Interviewer: The target is thioredoxin from Moheibacter.

Target sequence: MFVEIAEDNLQEVLNQNPKVLVQFGATWCGNCRLLKPKVKRLAEAYPEIQFIYVDAEKFPESRKLAEVNNLPTFAIFKDGKFVNQVVTSKEEHLKEITNEIAGL

Starting minibinder: DEEERFRRKMNAFLDAYEYYDDVLEERGESDEEFYDVVSEKFDEVQNDPKKGLKFFLEMIEYMKSKLGEDDKILNELEKEIQ

Computed backbone of the complex, before any changes:
């Protein structure tokens, strides 16, 4: 399922979902939005993974749960703990990190 | 202001791209080369209103060449950018 958070509460989402993939973005980030349709299709293909979009400028506490220096950043979490991240606009890299969390 | 106006036009272009992508997906098609072109150029132009507007209009014309010059949604979104 793909959800954009409306509150600075990513840690709570991580505690309630065993597998989470987070896309960090911002309203000025064209590639963050350009990639969203591909992310949404992955969410449909991987129902066991909770896909989350976080505006990294609006939600500083959620942003701190990964190392967000560039956008888009994709971070994966297992059982509430950070596993890995990548900065990319390439679908192939997005698929690779999605496969990584799917296999855990 | 001018920055906010440019971002609205950028969002209109992104609406056009999402529509284009949806139409192709419904046909069982994709245009990955087009995605790569847009994605690589986007970081360069998203903070340059003059280059950005030119690029967005050129890419909408490309999308119209694929879906039809009379596509109503692409034409409406093109007008928002012009």
């Amino acid at each position: 399922m793909f959800v954009e958070i409306a509150e600075d509460n990513l840690q709570e989402v991580l505690n309630q979902n065993p597998k989470v993939l987070v896309q960090f973005g911002a309203t000025w980030c064209g590639n963050c939005r350009l990639l969203k349709p591909k992310v949404k299709r992955l969410a449909e293909a991987y129902p066991e993974i909770q896909f989350i979009y976080v505006d990294a400028e609006k939600f500083p506490e959620s942003r701190k749960l990964a190392e967000v220096n560039n956008l888009p950043t994709f971070a994966i979490f297992k059982d509430g703990k950070f596993v890995n991240q990548v900065v990319t606009s390439k679908e192939e890299h997005l698929k690779e990190i999605t496969n990584e969390i799917a296999g855990l | 202001d001018e920055e906010e106006r440019f971002r609205r036009k950028m969002n209109a272009f992104l609406d056009a791209y999402e529509y284009y992508d949806d139409v192709l997906e419904e046909r069982g098609e994709s245009d990955e080369e087009f995605y790569d072109v847009v994605s690589e150029k986007f970081d360069e132009v998203q903070n340059d209103p003059k280059k950005g507007l030119k690029f967005f209009l050129e890419m909408i014309e490309y999308m119209k060449s694929k879906l039809g010059e009379d596509d109503k949604i692409l034409n409406e979104l093109e007008k928002e950018i012009q």

Designer: Every structure and change in binding described here is predicted, not measured.

Interviewer: What does L to P at position 14 of the binder do?

Designer: Predicted affinity is far lower. L14, in the binder's first helix, rests against the target's R33 and L34. Proline keeps only R33, and the binder's N11 and E18 lose their polar links to that arginine. Proline lacks a backbone amide hydrogen, so it probably disturbs the helix too.

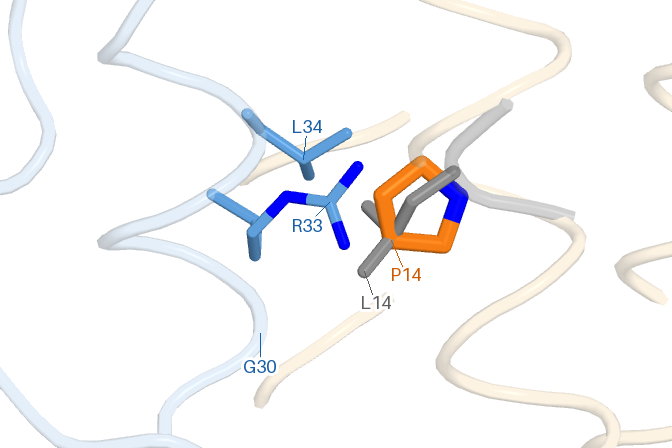
L to P at position 14, with the old side chain gray, the new one orange, and target G30, R33 and L34 blue. Each close-up shows one of several predicted models, with close polar atoms joined by dashes; the discussion ignores those that don't recur across predictions.

Interviewer: And L to E at position 14?

Designer: That is predicted to weaken binding greatly. Glutamate touches target G30 and forms a salt bridge with R33, but lets go of L34, while the binder's N11 and Q46 lose hydrogen bonds. A charge seems a poor substitute for nonpolar contact with the target's leucine.

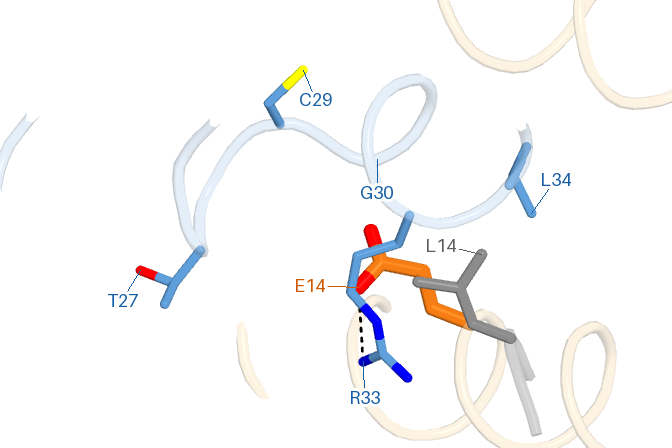
L to E at position 14, beside target G30, R33 and L34.

Interviewer: What about Y to R at position 17 with F to T at position 42?

Designer: Predicted affinity is much lower. In the baseline, still the starting design, Y17 lies against target L34, and F42, in the second helix, covers target G30. The edited binder cannot be placed reliably, so its contacts are unknown. Losing aromatic surface may hurt, but neither edit can be singled out.

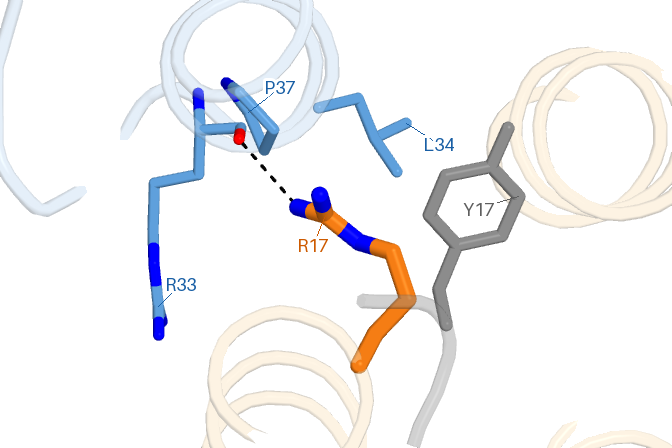
Y to R at position 17, near target R33, L34 and P37.

Interviewer: How does L to F at position 14 fare?

Designer: It is predicted to weaken binding. The ring keeps target R33 and L34 and adds G30, but salt bridges rearrange: binder E18 trades target R33 for K40, and target K38 trades binder E32 for D21. The extra bulk may unsettle its neighbours in this pose.

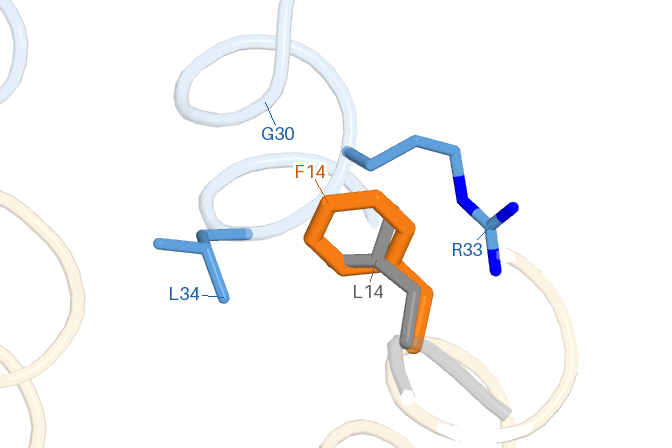
L to F at position 14, with target G30, R33 and L34.

Interviewer: And D to E at position 15?

Designer: Predicted affinity is lower. Binder D15, in the first helix, forms a salt bridge with target R33, which glutamate only grazes. The charge is the same, so the longer side chain probably puts it in a less useful place.

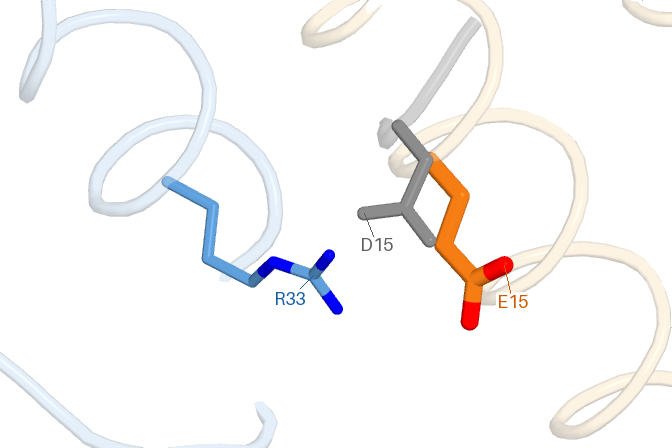
D to E at position 15, beside target R33.

Interviewer: What comes of D to K at position 21 with Y to I at position 35?

Designer: Together they are predicted to weaken binding sharply. Binder D21 pairs with target R41, while Y35, on the binder's second helix, contacts target L34 and K38 and hydrogen-bonds to the backbone of S89. No dependable pose emerges after the edits. Lysine facing arginine could be repulsive, though the lost tyrosine may matter as well.

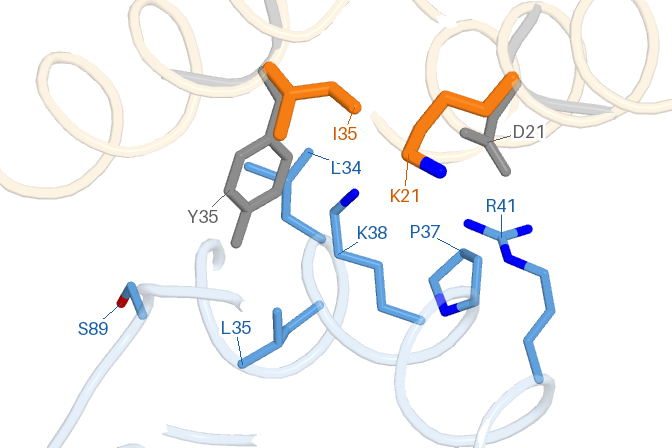
D to K at position 21 and Y to I at position 35, laid onto the earlier pose near target L34, K38, R41 and S89.

Interviewer: And L to Y at position 14 with Q to N at position 46?

Designer: Predicted affinity is far lower. Tyrosine keeps target R33 and L34 and adds G30. In the second helix, the shorter asparagine loses glutamine's hydrogen bond to the target's G30 backbone and merely brushes W28. Binder E32 also parts from target K38. How the cost divides between the edits is unclear.

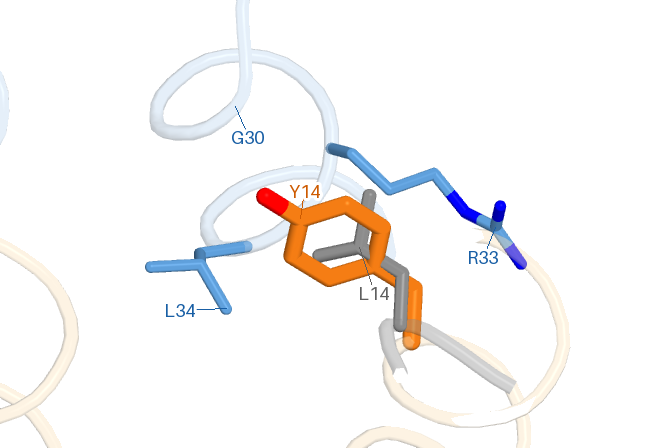
L to Y at position 14, among target G30, R33 and L34.

Interviewer: What does E to T at position 25 do?

Designer: It is predicted to strengthen binding, and this design becomes the baseline. In the first helix, glutamate's salt bridge to target R41 gives way to a hydrogen bond from threonine, and the pose shifts. Binder L14 gains target G30, while binder Y17 meets target P37 and hydrogen-bonds to the L34 backbone. Some contacts go, including binder R7 against target W28. The compact side chain may let the helix settle more favorably.

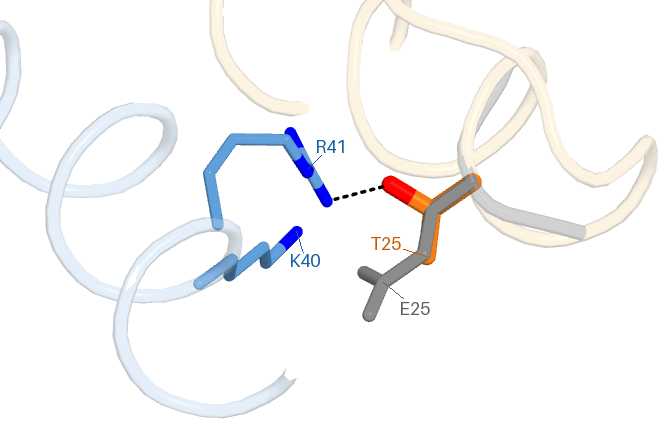
E to T at position 25, with the old binder laid onto the new pose beside target K40 and R41.

Interviewer: How about E to Q at position 18?

Designer: Predicted affinity is lower. In the new baseline, E18 on the first helix forms salt bridges with target R33 and K36. Glutamine, similar in size but neutral, hardly engages either, which suggests that the charge matters.

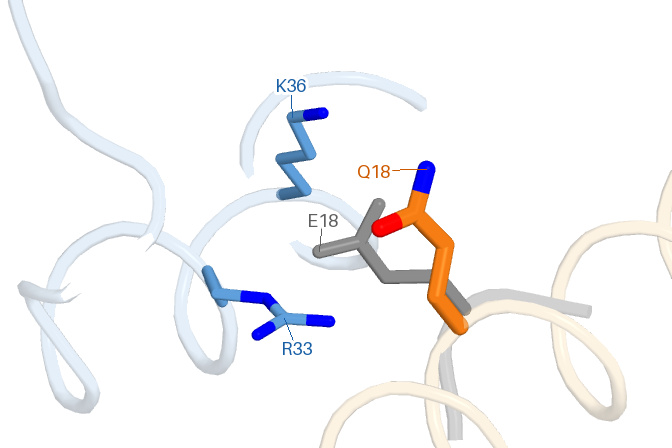
E to Q at position 18, facing target R33 and K36.

Interviewer: And Y to M at position 35?

Designer: The edit is predicted to weaken binding. Methionine keeps tyrosine's contact with target P37 and adds K38, so the local contacts don't explain it. Elsewhere, binder E18 loses its salt bridge to target K36, which may contribute.

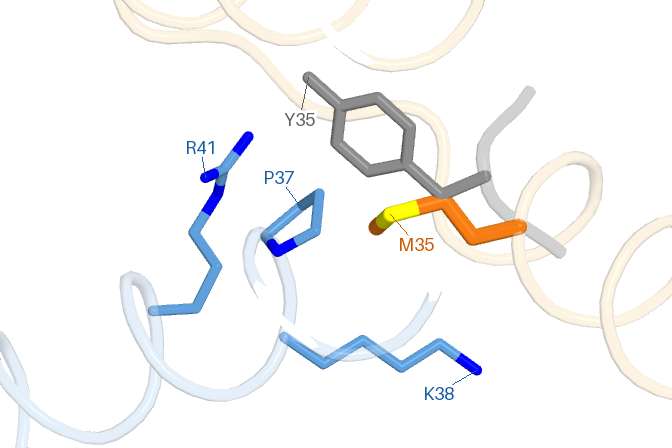
Y to M at position 35, near target P37, K38 and R41.

Interviewer: What about S to L at position 39 with F to Y at position 42?

Designer: Predicted affinity is higher, and both edits join the baseline. On the second helix, serine scarcely reaches target L34, whereas leucine nestles against L34, L35 and K38. Tyrosine keeps phenylalanine's contacts with target G30 and L34 and adds N31. Fuller coverage of this largely nonpolar patch is a plausible reason, though neither edit is seen alone.

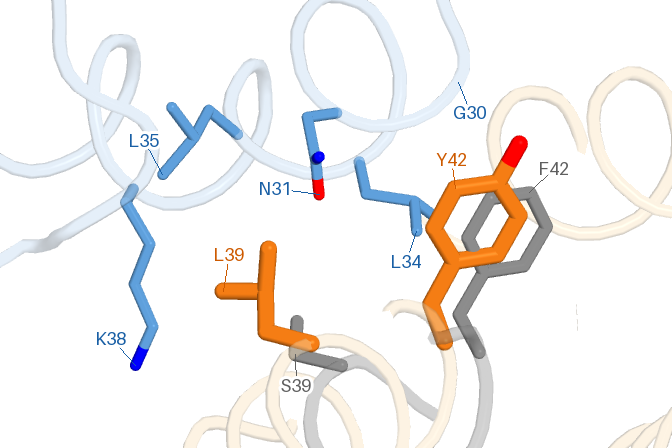
S to L at position 39 and F to Y at position 42, with target G30, N31, L34, L35 and K38.

Interviewer: And D to T at position 15 with E to L at position 29?

Designer: Predicted affinity is about the same, so the baseline stays. Threonine replaces the salt bridge to target R33 with a hydrogen bond, and binder N11 also bonds to that arginine, perhaps compensating. Position 29, in a binder loop, makes no lasting target contact with either side chain.

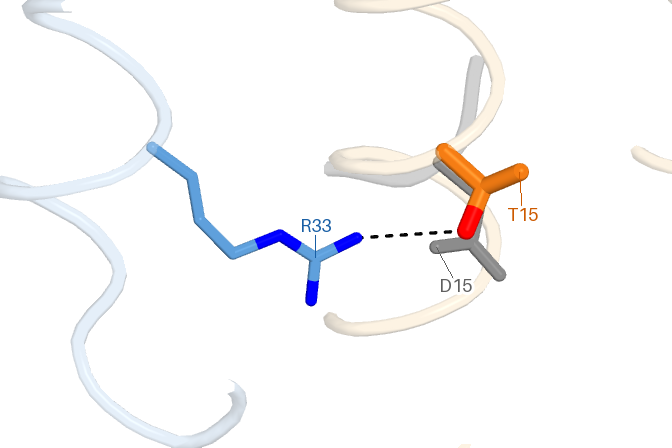
D to T at position 15, beside target R33.

Interviewer: What happens with L to Y at position 14 and Y to L at position 35?

Designer: Predicted binding is essentially unchanged, and neither edit is kept. Position 14 still contacts target G30, R33 and L34, and position 35 still meets target P37. Binder D43 loses its hydrogen bond to target N31, possibly offset by binder E32 no longer sitting near the like-charged target E91. So a ring at position 14 can be accommodated in this setting.

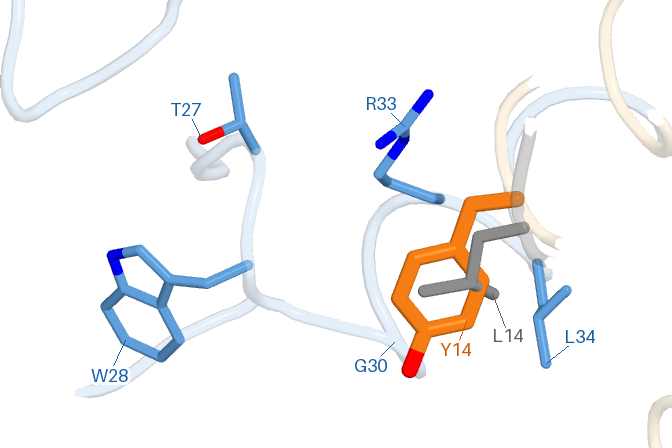
L to Y at position 14, near target W28, G30, R33 and L34.

Interviewer: And M to H at position 10?

Designer: Predicted affinity holds roughly level, and the baseline stands. Methionine, in the first helix, has no consistent contact with the target, and histidine only skims its G30. The position appears peripheral.

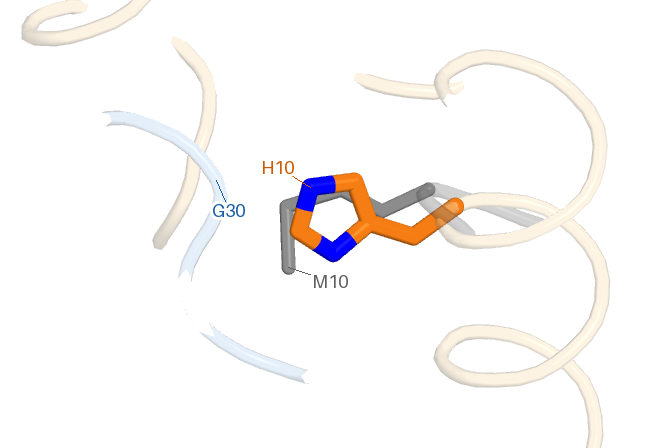
M to H at position 10, near target G30.

Interviewer: How about T to D at position 25 with L to A at position 39?

Designer: The pair is predicted to weaken binding. Threonine hydrogen-bonds to target K40 and R41; aspartate forms a salt bridge with R41 but sits near the target's negative E44. Alanine gives up leucine's contacts with target L35 and K38 and hardly reaches L34. Repulsion, lost packing or both could be responsible.

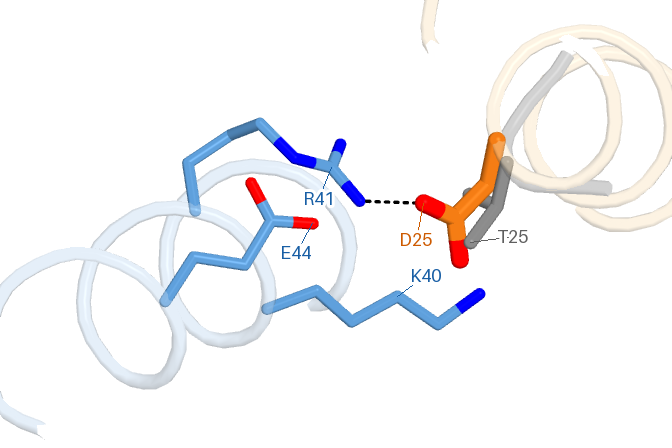
T to D at position 25, with target K40, R41 and E44.

Interviewer: And E to Q at position 18 with D to H at position 21?

Designer: Predicted affinity is far lower. Glutamine loses the salt bridges to target R33 and K36. Histidine stays against target P37 but lacks aspartate's bridges to K40 and R41, and binder D22 and T25 also release target K40. The drop exceeds that for glutamine alone on the previous baseline, suggesting that the acid at position 21 contributes too.

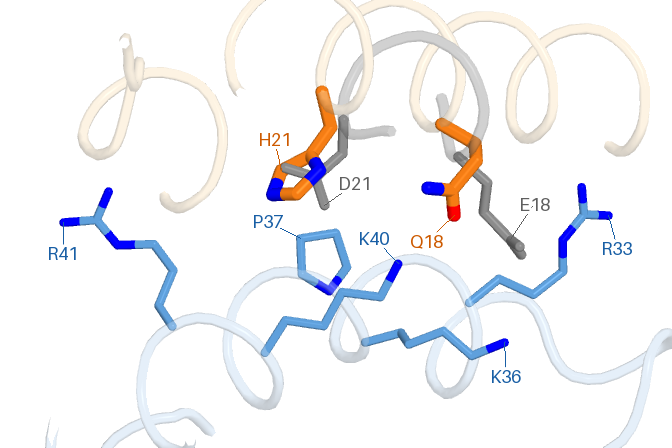
E to Q at position 18 and D to H at position 21, along target R33, K36, P37, K40 and R41.

Interviewer: What does E to M at position 18 do?

Designer: It is predicted to weaken binding. Methionine lies against target R33 and K36 but cannot form glutamate's salt bridges. Touching these basic residues apparently does not replace pairing with their charges.

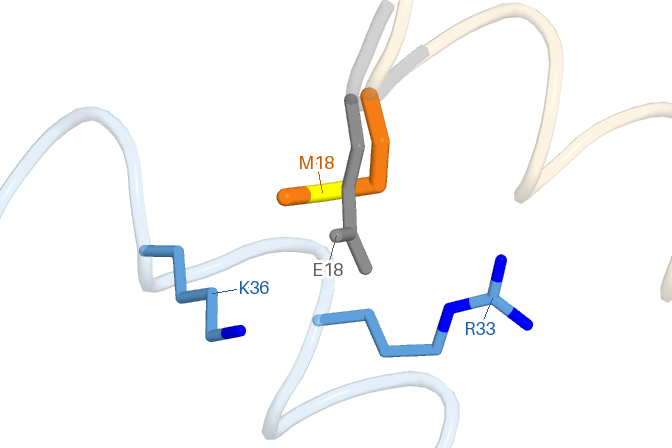
E to M at position 18, facing target R33 and K36.

Interviewer: And E to D at position 18 with Y to L at position 35?

Designer: Predicted affinity is much lower. Aspartate keeps the bridge to target R33 but misses K36. Leucine retains target P37 and adds L34 and K38, yet binder Y17 loses target P37 and its hydrogen bond to L34, and binder D21 loses its bridge to target K40. The acid's shorter reach is a reasonable suspect, since this leucine is tolerated in another pairing, but it is not isolated here.

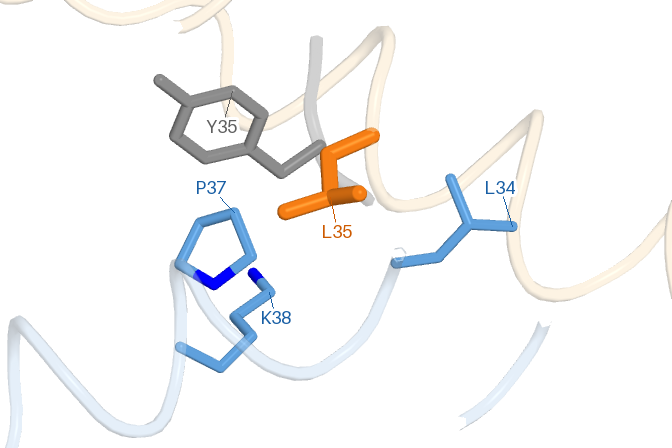
Y to L at position 35, near target L34, P37 and K38.

Interviewer: What about E to D at position 32 with Y to G at position 42?

Designer: Predicted affinity barely moves, and the baseline is retained. In the second helix, aspartate loses the salt bridge to target K38 but also avoids E91. Glycine gives up the ring's contacts with target G30 and N31 and only grazes L34. Binder Q46 picks up target G30 and N31, which may cushion the loss.

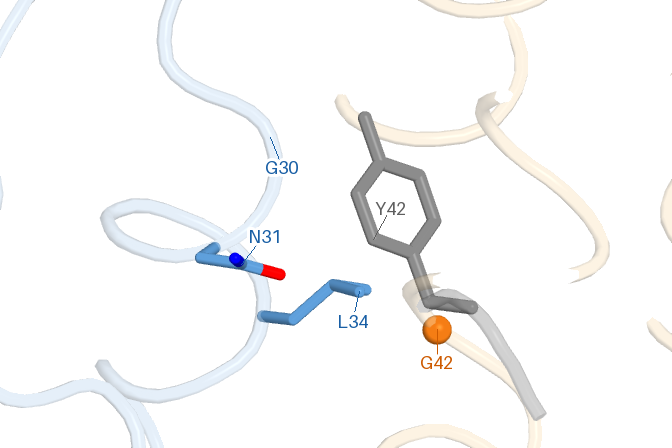
Y to G at position 42, with target G30, N31 and L34.

Interviewer: Which design comes out best overall?

Designer: The one carrying E to T at position 25, S to L at position 39 and F to Y at position 42. Its predicted affinity is far higher than the starting design's, and its interface is modelled with confidence.

Final sequence: DEEERFRRKMNAFLDAYEYYDDVLTERGESDEEFYDVVLEKYDEVQNDPKKGLKFFLEMIEYMKSKLGEDDKILNELEKEIQ

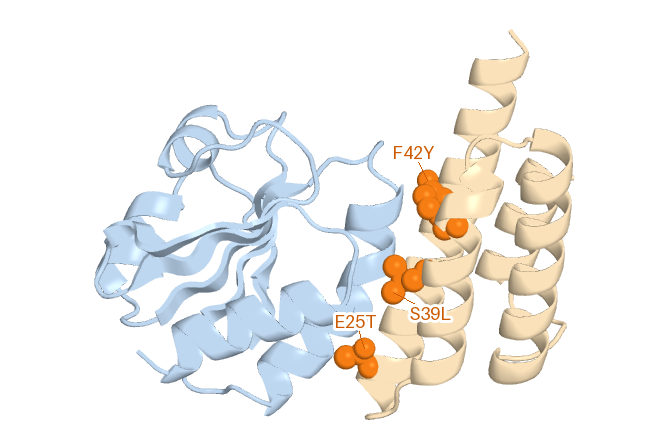
The whole final complex, with the target pale blue, the binder pale orange, and side chains that differ from the start as orange spheres.

Interviewer: So what does this target want from a binder?

Designer: The predictions favor nonpolar cover around the target's L34, with acids facing the basic residues nearby. Binder L14, Y17, V38, L39 and Y42 supply the cover, and Y35 rests on target P37. Position 18 does best as glutamate, which has the charge and reach for target R33 and K36. Binder D21 pairs with target K40 and R41, and a small, neutral threonine at position 25 hydrogen-bonds to the same residues. Position 15 seems to suit a short polar side chain facing target R33.

They disfavor proline or glutamate at position 14, glutamate at 15, neutral replacements at 18 and methionine at 35. Designs that remove the acid at 21 or shrink L39 also fare poorly, though only paired edits show this. Rings at position 14 depend on context, while positions 10 and 29 look permissive, and even the ring at 42 may be dispensable when a neighbour takes over its contacts.